Biochemist: The target is an Rpn family recombination-promoting nuclease/putative transposase from Bacillota.

Target sequence: MLGVEYQSTIDQKMVVRTRIYEMLDYYNQLISGRKKLMPNIMIVFYAGSSFWKAPQRLQEMMDKSKSMEKYYNDWKYFFVDIKEIDTTKIKNSQVRYLVEAVQGLYEGSKRINDENR

Starting minibinder: NPLPLLLIILEAIATYAESNGDDELAELVMRVYAAIASGSSDDDNYSVTVRYDDDDDSFYFFFRRRRR

A model of the two together, with the target as the first chain:
Amino acid sequence: MLGVEYQSTIDQKMVVRTRIYEMLDYYNQLISGRKKLMPNIMIVFYAGSSFWKAPQRLQEMMDKSKSMEKYYNDWKYFFVDIKEIDTTKIKNSQVRYLVEAVQGLYEGSKRINDENR
Amino acid sequence: NPLPLLLIILEAIATYAESNGDDELAELVMRVYAAIASGSSDDDNYSVTVRYDDDDDSFYFFFRRRRR
């Protein structure tokens, strides 16, 4: 149903890894006797400080031929960056505090860098 | 025990999805959250599989509704 990948560092191969995880789950469902798959949603939760520059769509990793592009399959995962979360909507105060603390740490570093420009 | 960390991550994901206009995804995530948070007294509702990647300090969770 739901696959969640926690990442503290950038992995350029994440789109392939999450696709593998999804396919393994579907294969295991079929082996267990399911006739129709329970849909799996793959989410990457990134808690690192750097910009997530890894490909989010499989085709972004491909050495594509333009003449063949319409035949290529594609895939993507749902991406969540801790730095972009609106913490005012987090109901649990302990969760909100932790997320805000992480965000404050990164914003402090970013603000220092901007001042040095 | 990974469950407290997982609940934190799920609430954060749901918050992001709601802010991004993905309301149906946020609802799904919060249903998984609620099942885990209450299902610690009823293990038949959901199963959680955790895998660790010791090379890059990453891990991932699978949430599967129990059929029985």

Structural biologist: Every structure and binding change we discuss is a computed prediction, not a measurement.

Biochemist: Is I9L/R64I expected to enhance or reduce affinity?

Structural biologist: It is expected to do neither. Leucine at binder position 9 rests against the target's Y6 and F45, as isoleucine does. R64I gives up a salt bridge to target D25 and only grazes M1, while binder D56 loses both its bridge to target R17 and an unfavorable approach to target D11. The starting design remains the incumbent.

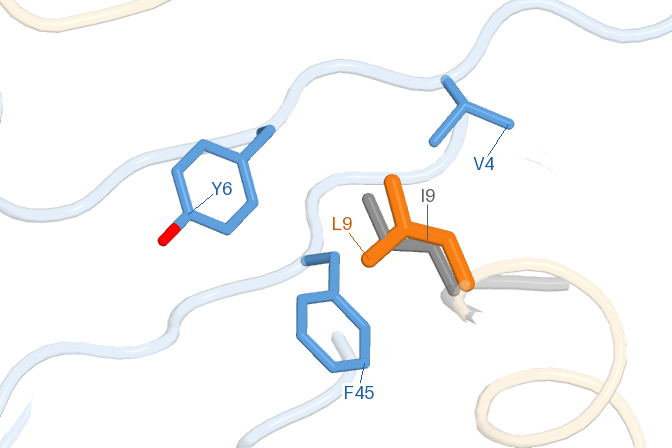
I9L beside target V4, Y6 and F45, with the old side chain gray, the new one orange and target residues blue. In every panel, a dashed line is a polar contact in that particular model; the discussion ignores those that don't recur across predictions.

Biochemist: Could A12L cost the binder some of its grip?

Structural biologist: No, the predicted grip tightens. In the binder's first helix, A12 contacts only target F45. Leucine keeps that contact and also reaches the target's I85, I90, V95 and V99. It probably fills a hydrophobic pocket that a methyl group leaves largely empty, shielding more nonpolar surface from water. This candidate becomes the incumbent.

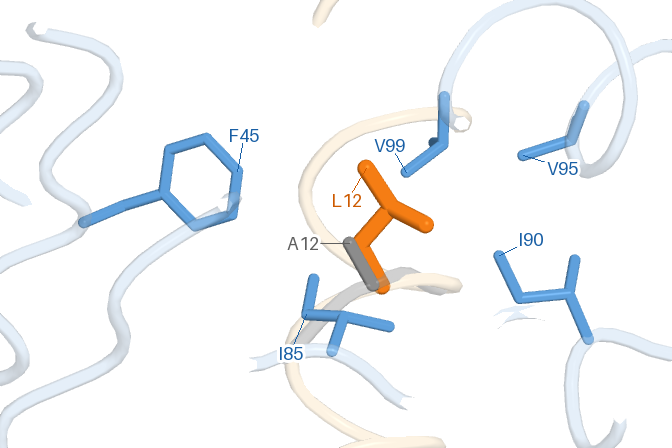
A12L with target F45, I85, I90, V95 and V99.

Biochemist: After Y33H/D53E/F59Y, does the binder bind more or less avidly?

Structural biologist: Apparently neither; modelled binding looks unchanged. Binder position 33 has no lasting target contact either way. D53E trades a salt bridge to target R17 for a glancing touch, and F59Y preserves the packing and backbone hydrogen bond with target Y6. Nearby, target M42 passes from binder F62 to Y60, and F62 also leaves target Y21. The incumbent stays.

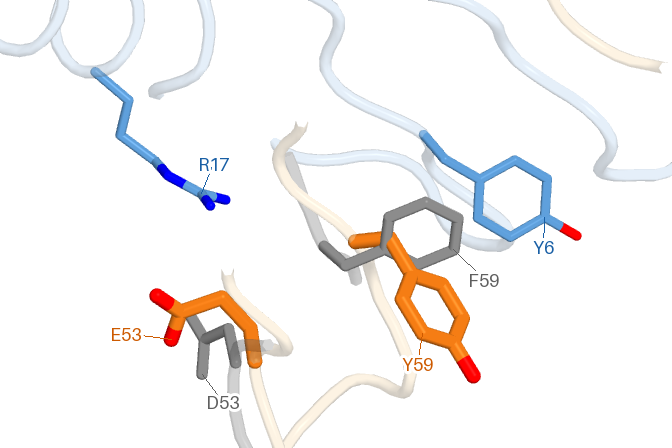
F59Y and D53E with target Y6 and R17.

Biochemist: If the binder carried I13M, would its binding get stronger?

Structural biologist: No, it is predicted to weaken sharply, so we keep isoleucine. Binder I13 nestles among the target's V4, I43, F45 and V80. The methionine variant has no reliable placement, so its contacts are unknown. My inference is that this patch suits a compact, branched side chain better than a longer, flexible one, though both are hydrophobic.

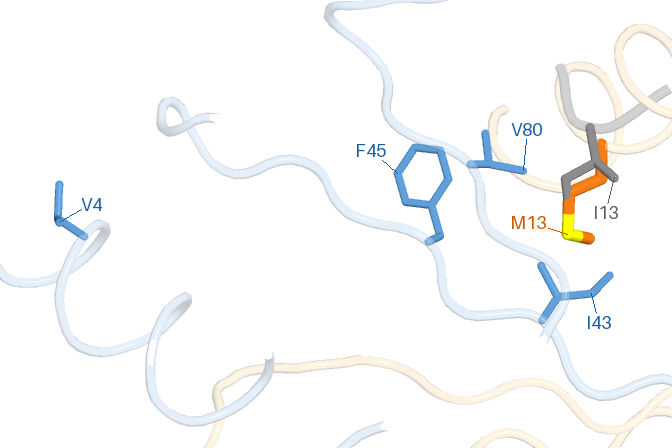
I13M with target V4, I43, F45 and V80.

Biochemist: How would you categorise D57K/S58N: affinity-enhancing, reducing or neutral?

Structural biologist: Neutral, by prediction. On the binder's second strand, position 57 keeps its backbone hydrogen bond to target S8. N58 bonds to target Q7 as serine does, and adds packing against Q7 and hydrogen bonds to S8. However, binder Y16 loses target E84, and binder D56 loses its bridge to target R17. Gains and losses may cancel, and neither mutation is adopted here.

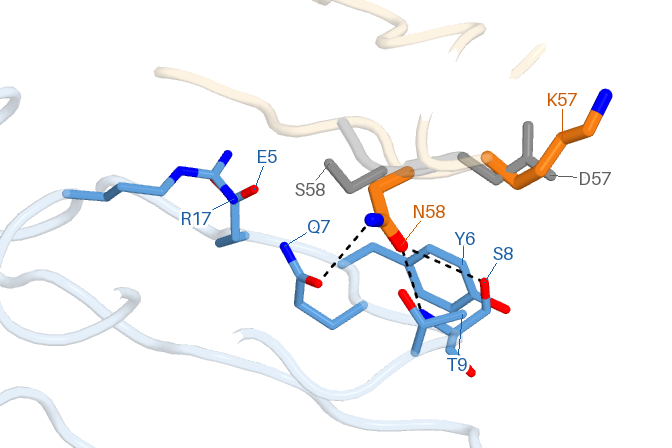
S58N and D57K with target Q7, S8 and R17.

Biochemist: If we swap in D57K alone, does the binder hold on any differently?

Structural biologist: Not really; the computed hold is much the same. The backbone hydrogen bond to target S8 fades to a light touch. Reversing the charge seems to matter little, perhaps because neither side chain has a charged partner on the target. The incumbent keeps D57.

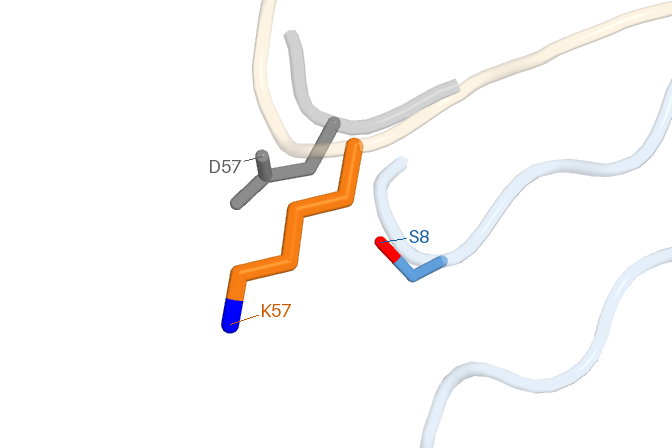
D57K with target S8.

Biochemist: Should we expect S19D/Y60L to enhance or reduce affinity?

Structural biologist: It is expected to enhance it, and both mutations join the incumbent. On the first helix, S19 hardly reaches target K89, whereas aspartate lies against it and forms a salt bridge, despite the like charge of target D86 nearby. On the strand, L60 retains tyrosine's contacts with target E5 and Y21. Binder Y16 loses target E84. The new charge pair could explain the gain, but neither mutation appears alone.

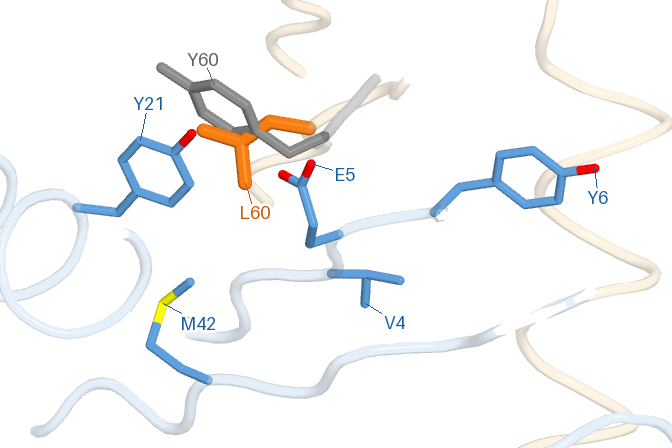
Y60L with target V4, E5, Y6, Y21 and M42.

Biochemist: Could I9Y/L12I/R64W loosen the grip?

Structural biologist: Yes, the predicted grip loosens greatly, and no dependable bound arrangement emerges. In the incumbent, I9 meets target Y6 and F45, L12 fills the pocket beside F45, and R64 contacts target M1 and pairs with D25. Tyrosine may crowd its site, isoleucine branches closer to the backbone than leucine, and tryptophan cannot form a salt bridge. Any could contribute, and all are dropped.

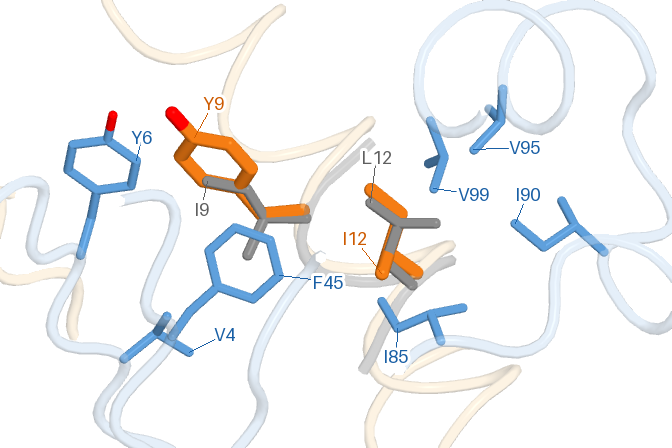
L12I and I9Y with target Y6, F45, I85, I90, V95 and V99.

Biochemist: With I9L/Y16I/D22E, is binding more or less avid?

Structural biologist: Far less avid, the prediction suggests, with the binder's position left uncertain. The incumbent's I9 touches target Y6 and F45, its Y16 covers target F78 and V80, and its loop residue D22 also meets F78. Since I9L is tolerated in an earlier candidate, I suspect the changes around F78, particularly the loss of the aromatic ring, though nothing isolates that. The incumbent stands.

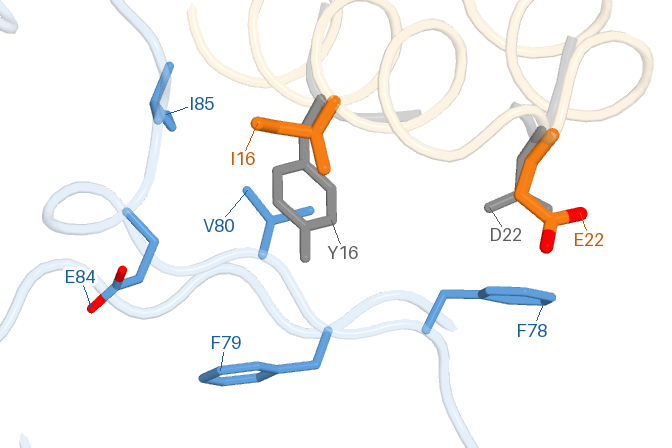
Y16I and D22E with target F78, F79, V80, E84 and I85.

Biochemist: Would L10V/E11Q/L60F make binding stronger?

Structural biologist: No, modelled binding becomes much weaker, so none is kept. Binder position 10 loses its faint contact with target L2 and V4. Binder E11 hydrogen-bonds to the target's N92 backbone and leans on V95, while glutamine only skims them. F60 keeps target E5 and Y21 and adds G3, V4 and M42, and binder F62 gains target D25. The loosened helix contacts may outweigh those additions, or the ring may fit the strand poorly.

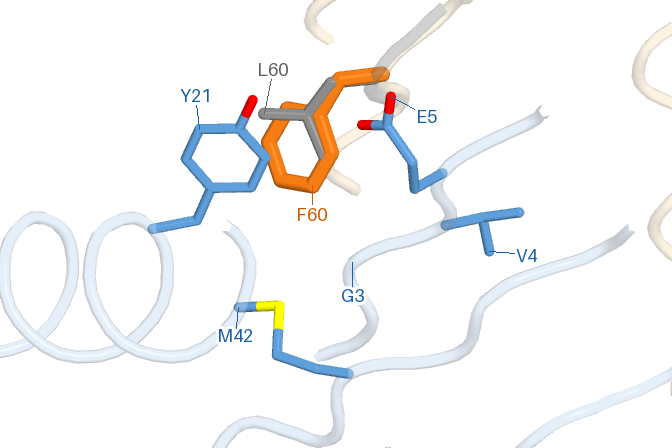
L60F with target G3, V4, E5, Y21 and M42.

Biochemist: Where does F61M/F63I fall: enhancing, reducing or neutral?

Structural biologist: Neutral for predicted affinity. Binder positions 61 and 63 keep their packing and backbone hydrogen bonds with target V4 and L2, respectively, although binder I9 slips away from target Y6. Strands pair through their main chains, which may explain why other hydrophobic side chains can substitute here. The incumbent is unchanged.

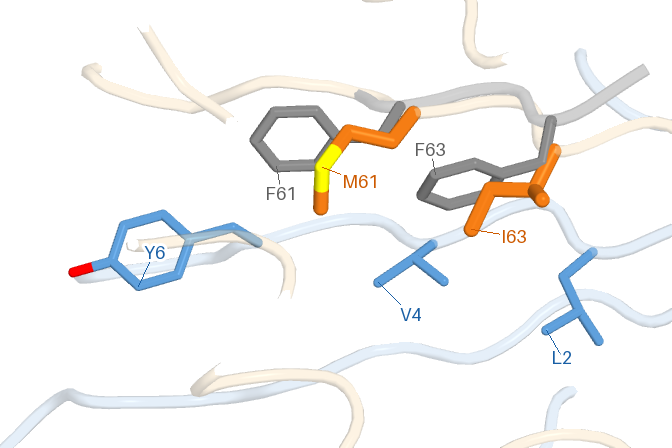
F61M and F63I with target L2, V4 and Y6.

Biochemist: Does the S58N/F59Y variant hold the target any differently?

Structural biologist: Not really; it is predicted to hold as before. Binder position 58 exchanges a hydrogen bond to target E5 for bonds to Q7 and the S8 backbone, plus packing against Q7. Y59 pairs with target Y6 just as phenylalanine does, while binder F61 loses its packing against target V4. The extra polar contacts bring no clear benefit, so the incumbent remains.

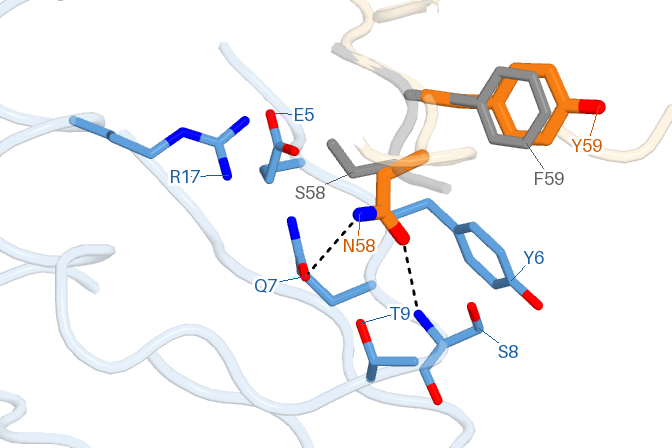
S58N and F59Y with target E5, Y6, Q7 and S8.

Biochemist: Is E11Y/S58N/F63I expected to raise or lower affinity?

Structural biologist: It is expected to raise it, making this the incumbent. Y11 retains glutamate's contacts with the target's N92 backbone and V95, and adds a bond to the K91 backbone and packing against N92. N58 again switches from target E5 to Q7 and S8, and I63 stays paired with target L2. Binder I8 loses target V95, and binder D56 leaves target D11 and R17. With S58N and F63I neutral in other combinations, Y11 is a plausible contributor, but it is never isolated.

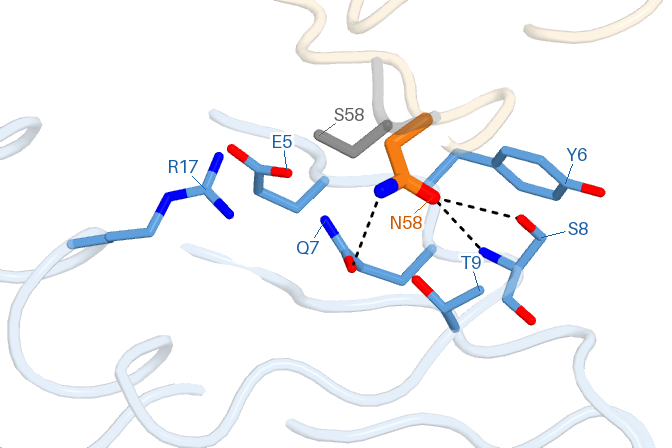
S58N with target E5, Q7, S8 and R17.

Biochemist: Might I9G/L25W/I63V cost some grip?

Structural biologist: Yes, a great deal in the prediction, which gives no trustworthy bound structure. Glycine removes the side chain lying against target Y6 and F45, and can destabilise a helix. On the binder's second helix, tryptophan may be too bulky for L25's place against target I41 and F78. Valine shortens the side chain facing target L2. The causes cannot be separated, and the candidate is set aside.

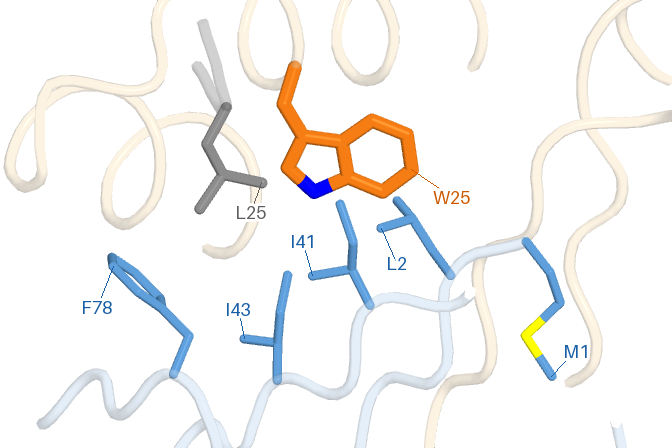
L25W, with the variant overlaid on the earlier design's pose, beside target M1, L2, I41, I43 and F78.

Biochemist: On the present incumbent, does D57K make binding more or less avid?

Structural biologist: Apparently neither; computed binding is about level. Aspartate and lysine both merely brush target Y6 and S8, which fits a peripheral position whose side chain contributes little. D57 stays.

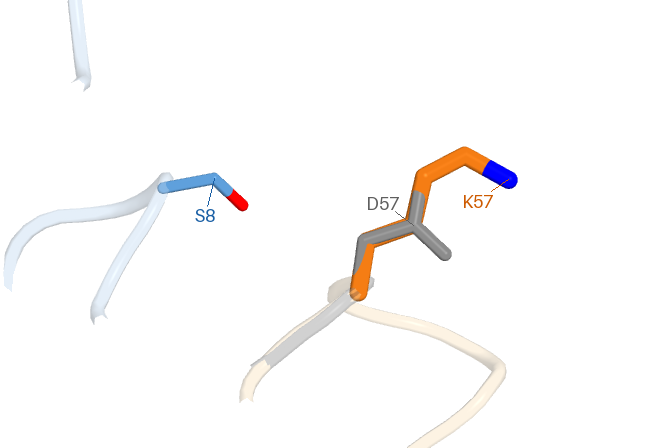
D57K beside target S8.

Biochemist: If the binder carried V32I/F59Y, would it bind more strongly?

Structural biologist: Yes, it is predicted to, and both mutations enter the incumbent. On the second helix, I32 contacts target L2 as valine does, and Y59 keeps the same packing and backbone bond with target Y6. The contacts don't explain the gain. Isoleucine's extra carbon might fit L2 more snugly, but that is conjecture.

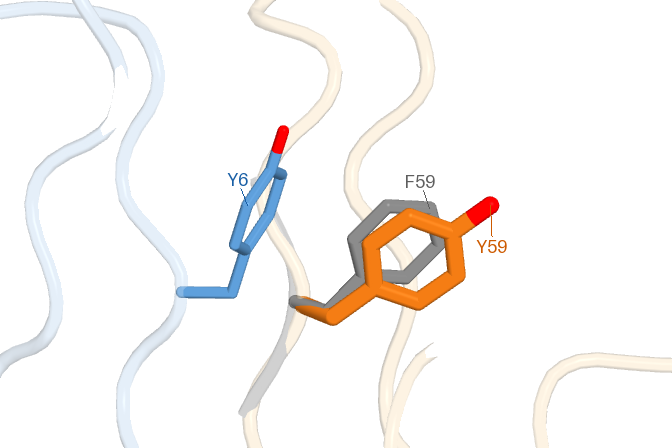
F59Y with target Y6.

Biochemist: Would you class I8T/D53E/D57K as enhancing, reducing or neutral?

Structural biologist: Neutral, as modelled. Binder I8 rests on target L98, which the smaller, polar threonine scarcely reaches. Unlike D53, which has no steady contact here, E53 forms a salt bridge with target R17, but also approaches the negative target E5. K57 gains a backbone bond to target S8 as binder D56 loses one. These trades may balance, and the incumbent stays.

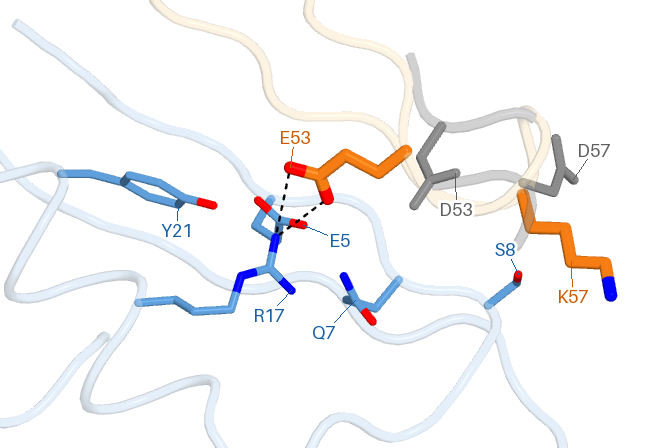
D53E and D57K with target E5, Q7, S8, R17 and Y21.

Biochemist: If we swap in L12G/I32M/F61M, does the hold change?

Structural biologist: Yes, the binder is predicted to lose much of its hold, and it cannot be placed with confidence. Glycine strips away the side chain that contacts target F45, I85, I90, V95 and V99. The methionines replace residues touching target L2 and V4. Given the gain from A12L alone, an emptied pocket is my leading explanation, though the methionines may contribute. None is kept.

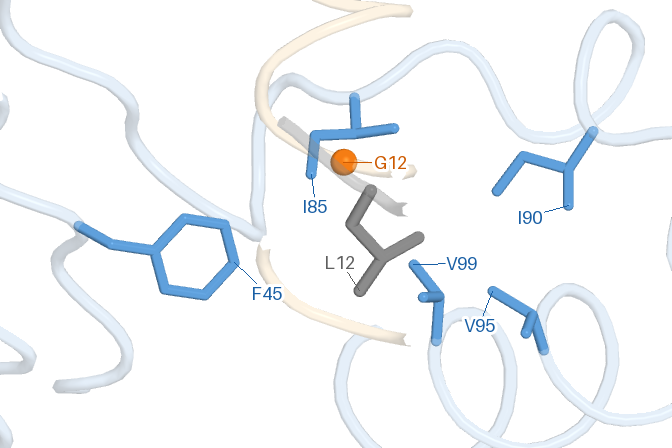
L12G with target F45, I85, I90, V95 and V99.

Biochemist: Which design is best overall?

Structural biologist: The one carrying E11Y/A12L/S19D/V32I/S58N/F59Y/Y60L/F63I. It is predicted to bind far better than the start, with a confidently modelled interface.

Final sequence: NPLPLLLIILYLIATYAEDNGDDELAELVMRIYAAIASGSSDDDNYSVTVRYDDDDDNYLFFIRRRRR

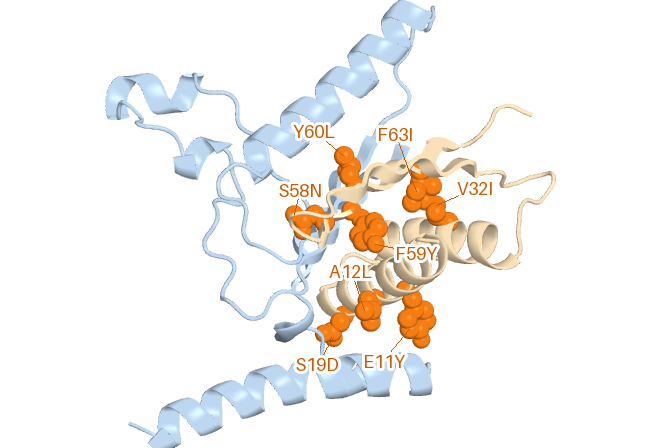
The whole final complex, with the target pale blue, the binder pale orange and side chains that differ from the start as orange spheres.

Biochemist: So what does this target want from a binder?

Structural biologist: The predictions favor a hydrophobic helix face alongside a paired strand. On the binder's helix, the clearest preferences are leucine at 12, for the pocket beside target F45, and isoleucine at 13, against target V4 and I43. Around them, the favored design has an aliphatic residue at 9, Y16 and L25 against target F78, Y11 by target N92, D19 by target K89 and I32 on target L2, though that evidence comes from combined mutations.

On the strand, binder positions 59, 61 and 63 pair with the backbones of target Y6, V4 and L2 and accept some variation among aromatic or sizeable hydrophobic side chains. Leucine suits position 60, while changes at 53 and 57 make little predicted difference.

The predictions argue against methionine at 13 and, less certainly, against glycine at 9 or 12, bulky rings at 9 or 25, losing the ring at 16, and the L10V/E11Q/L60F combination. They appear to reward a close hydrophobic fit more reliably than simply adding contacts.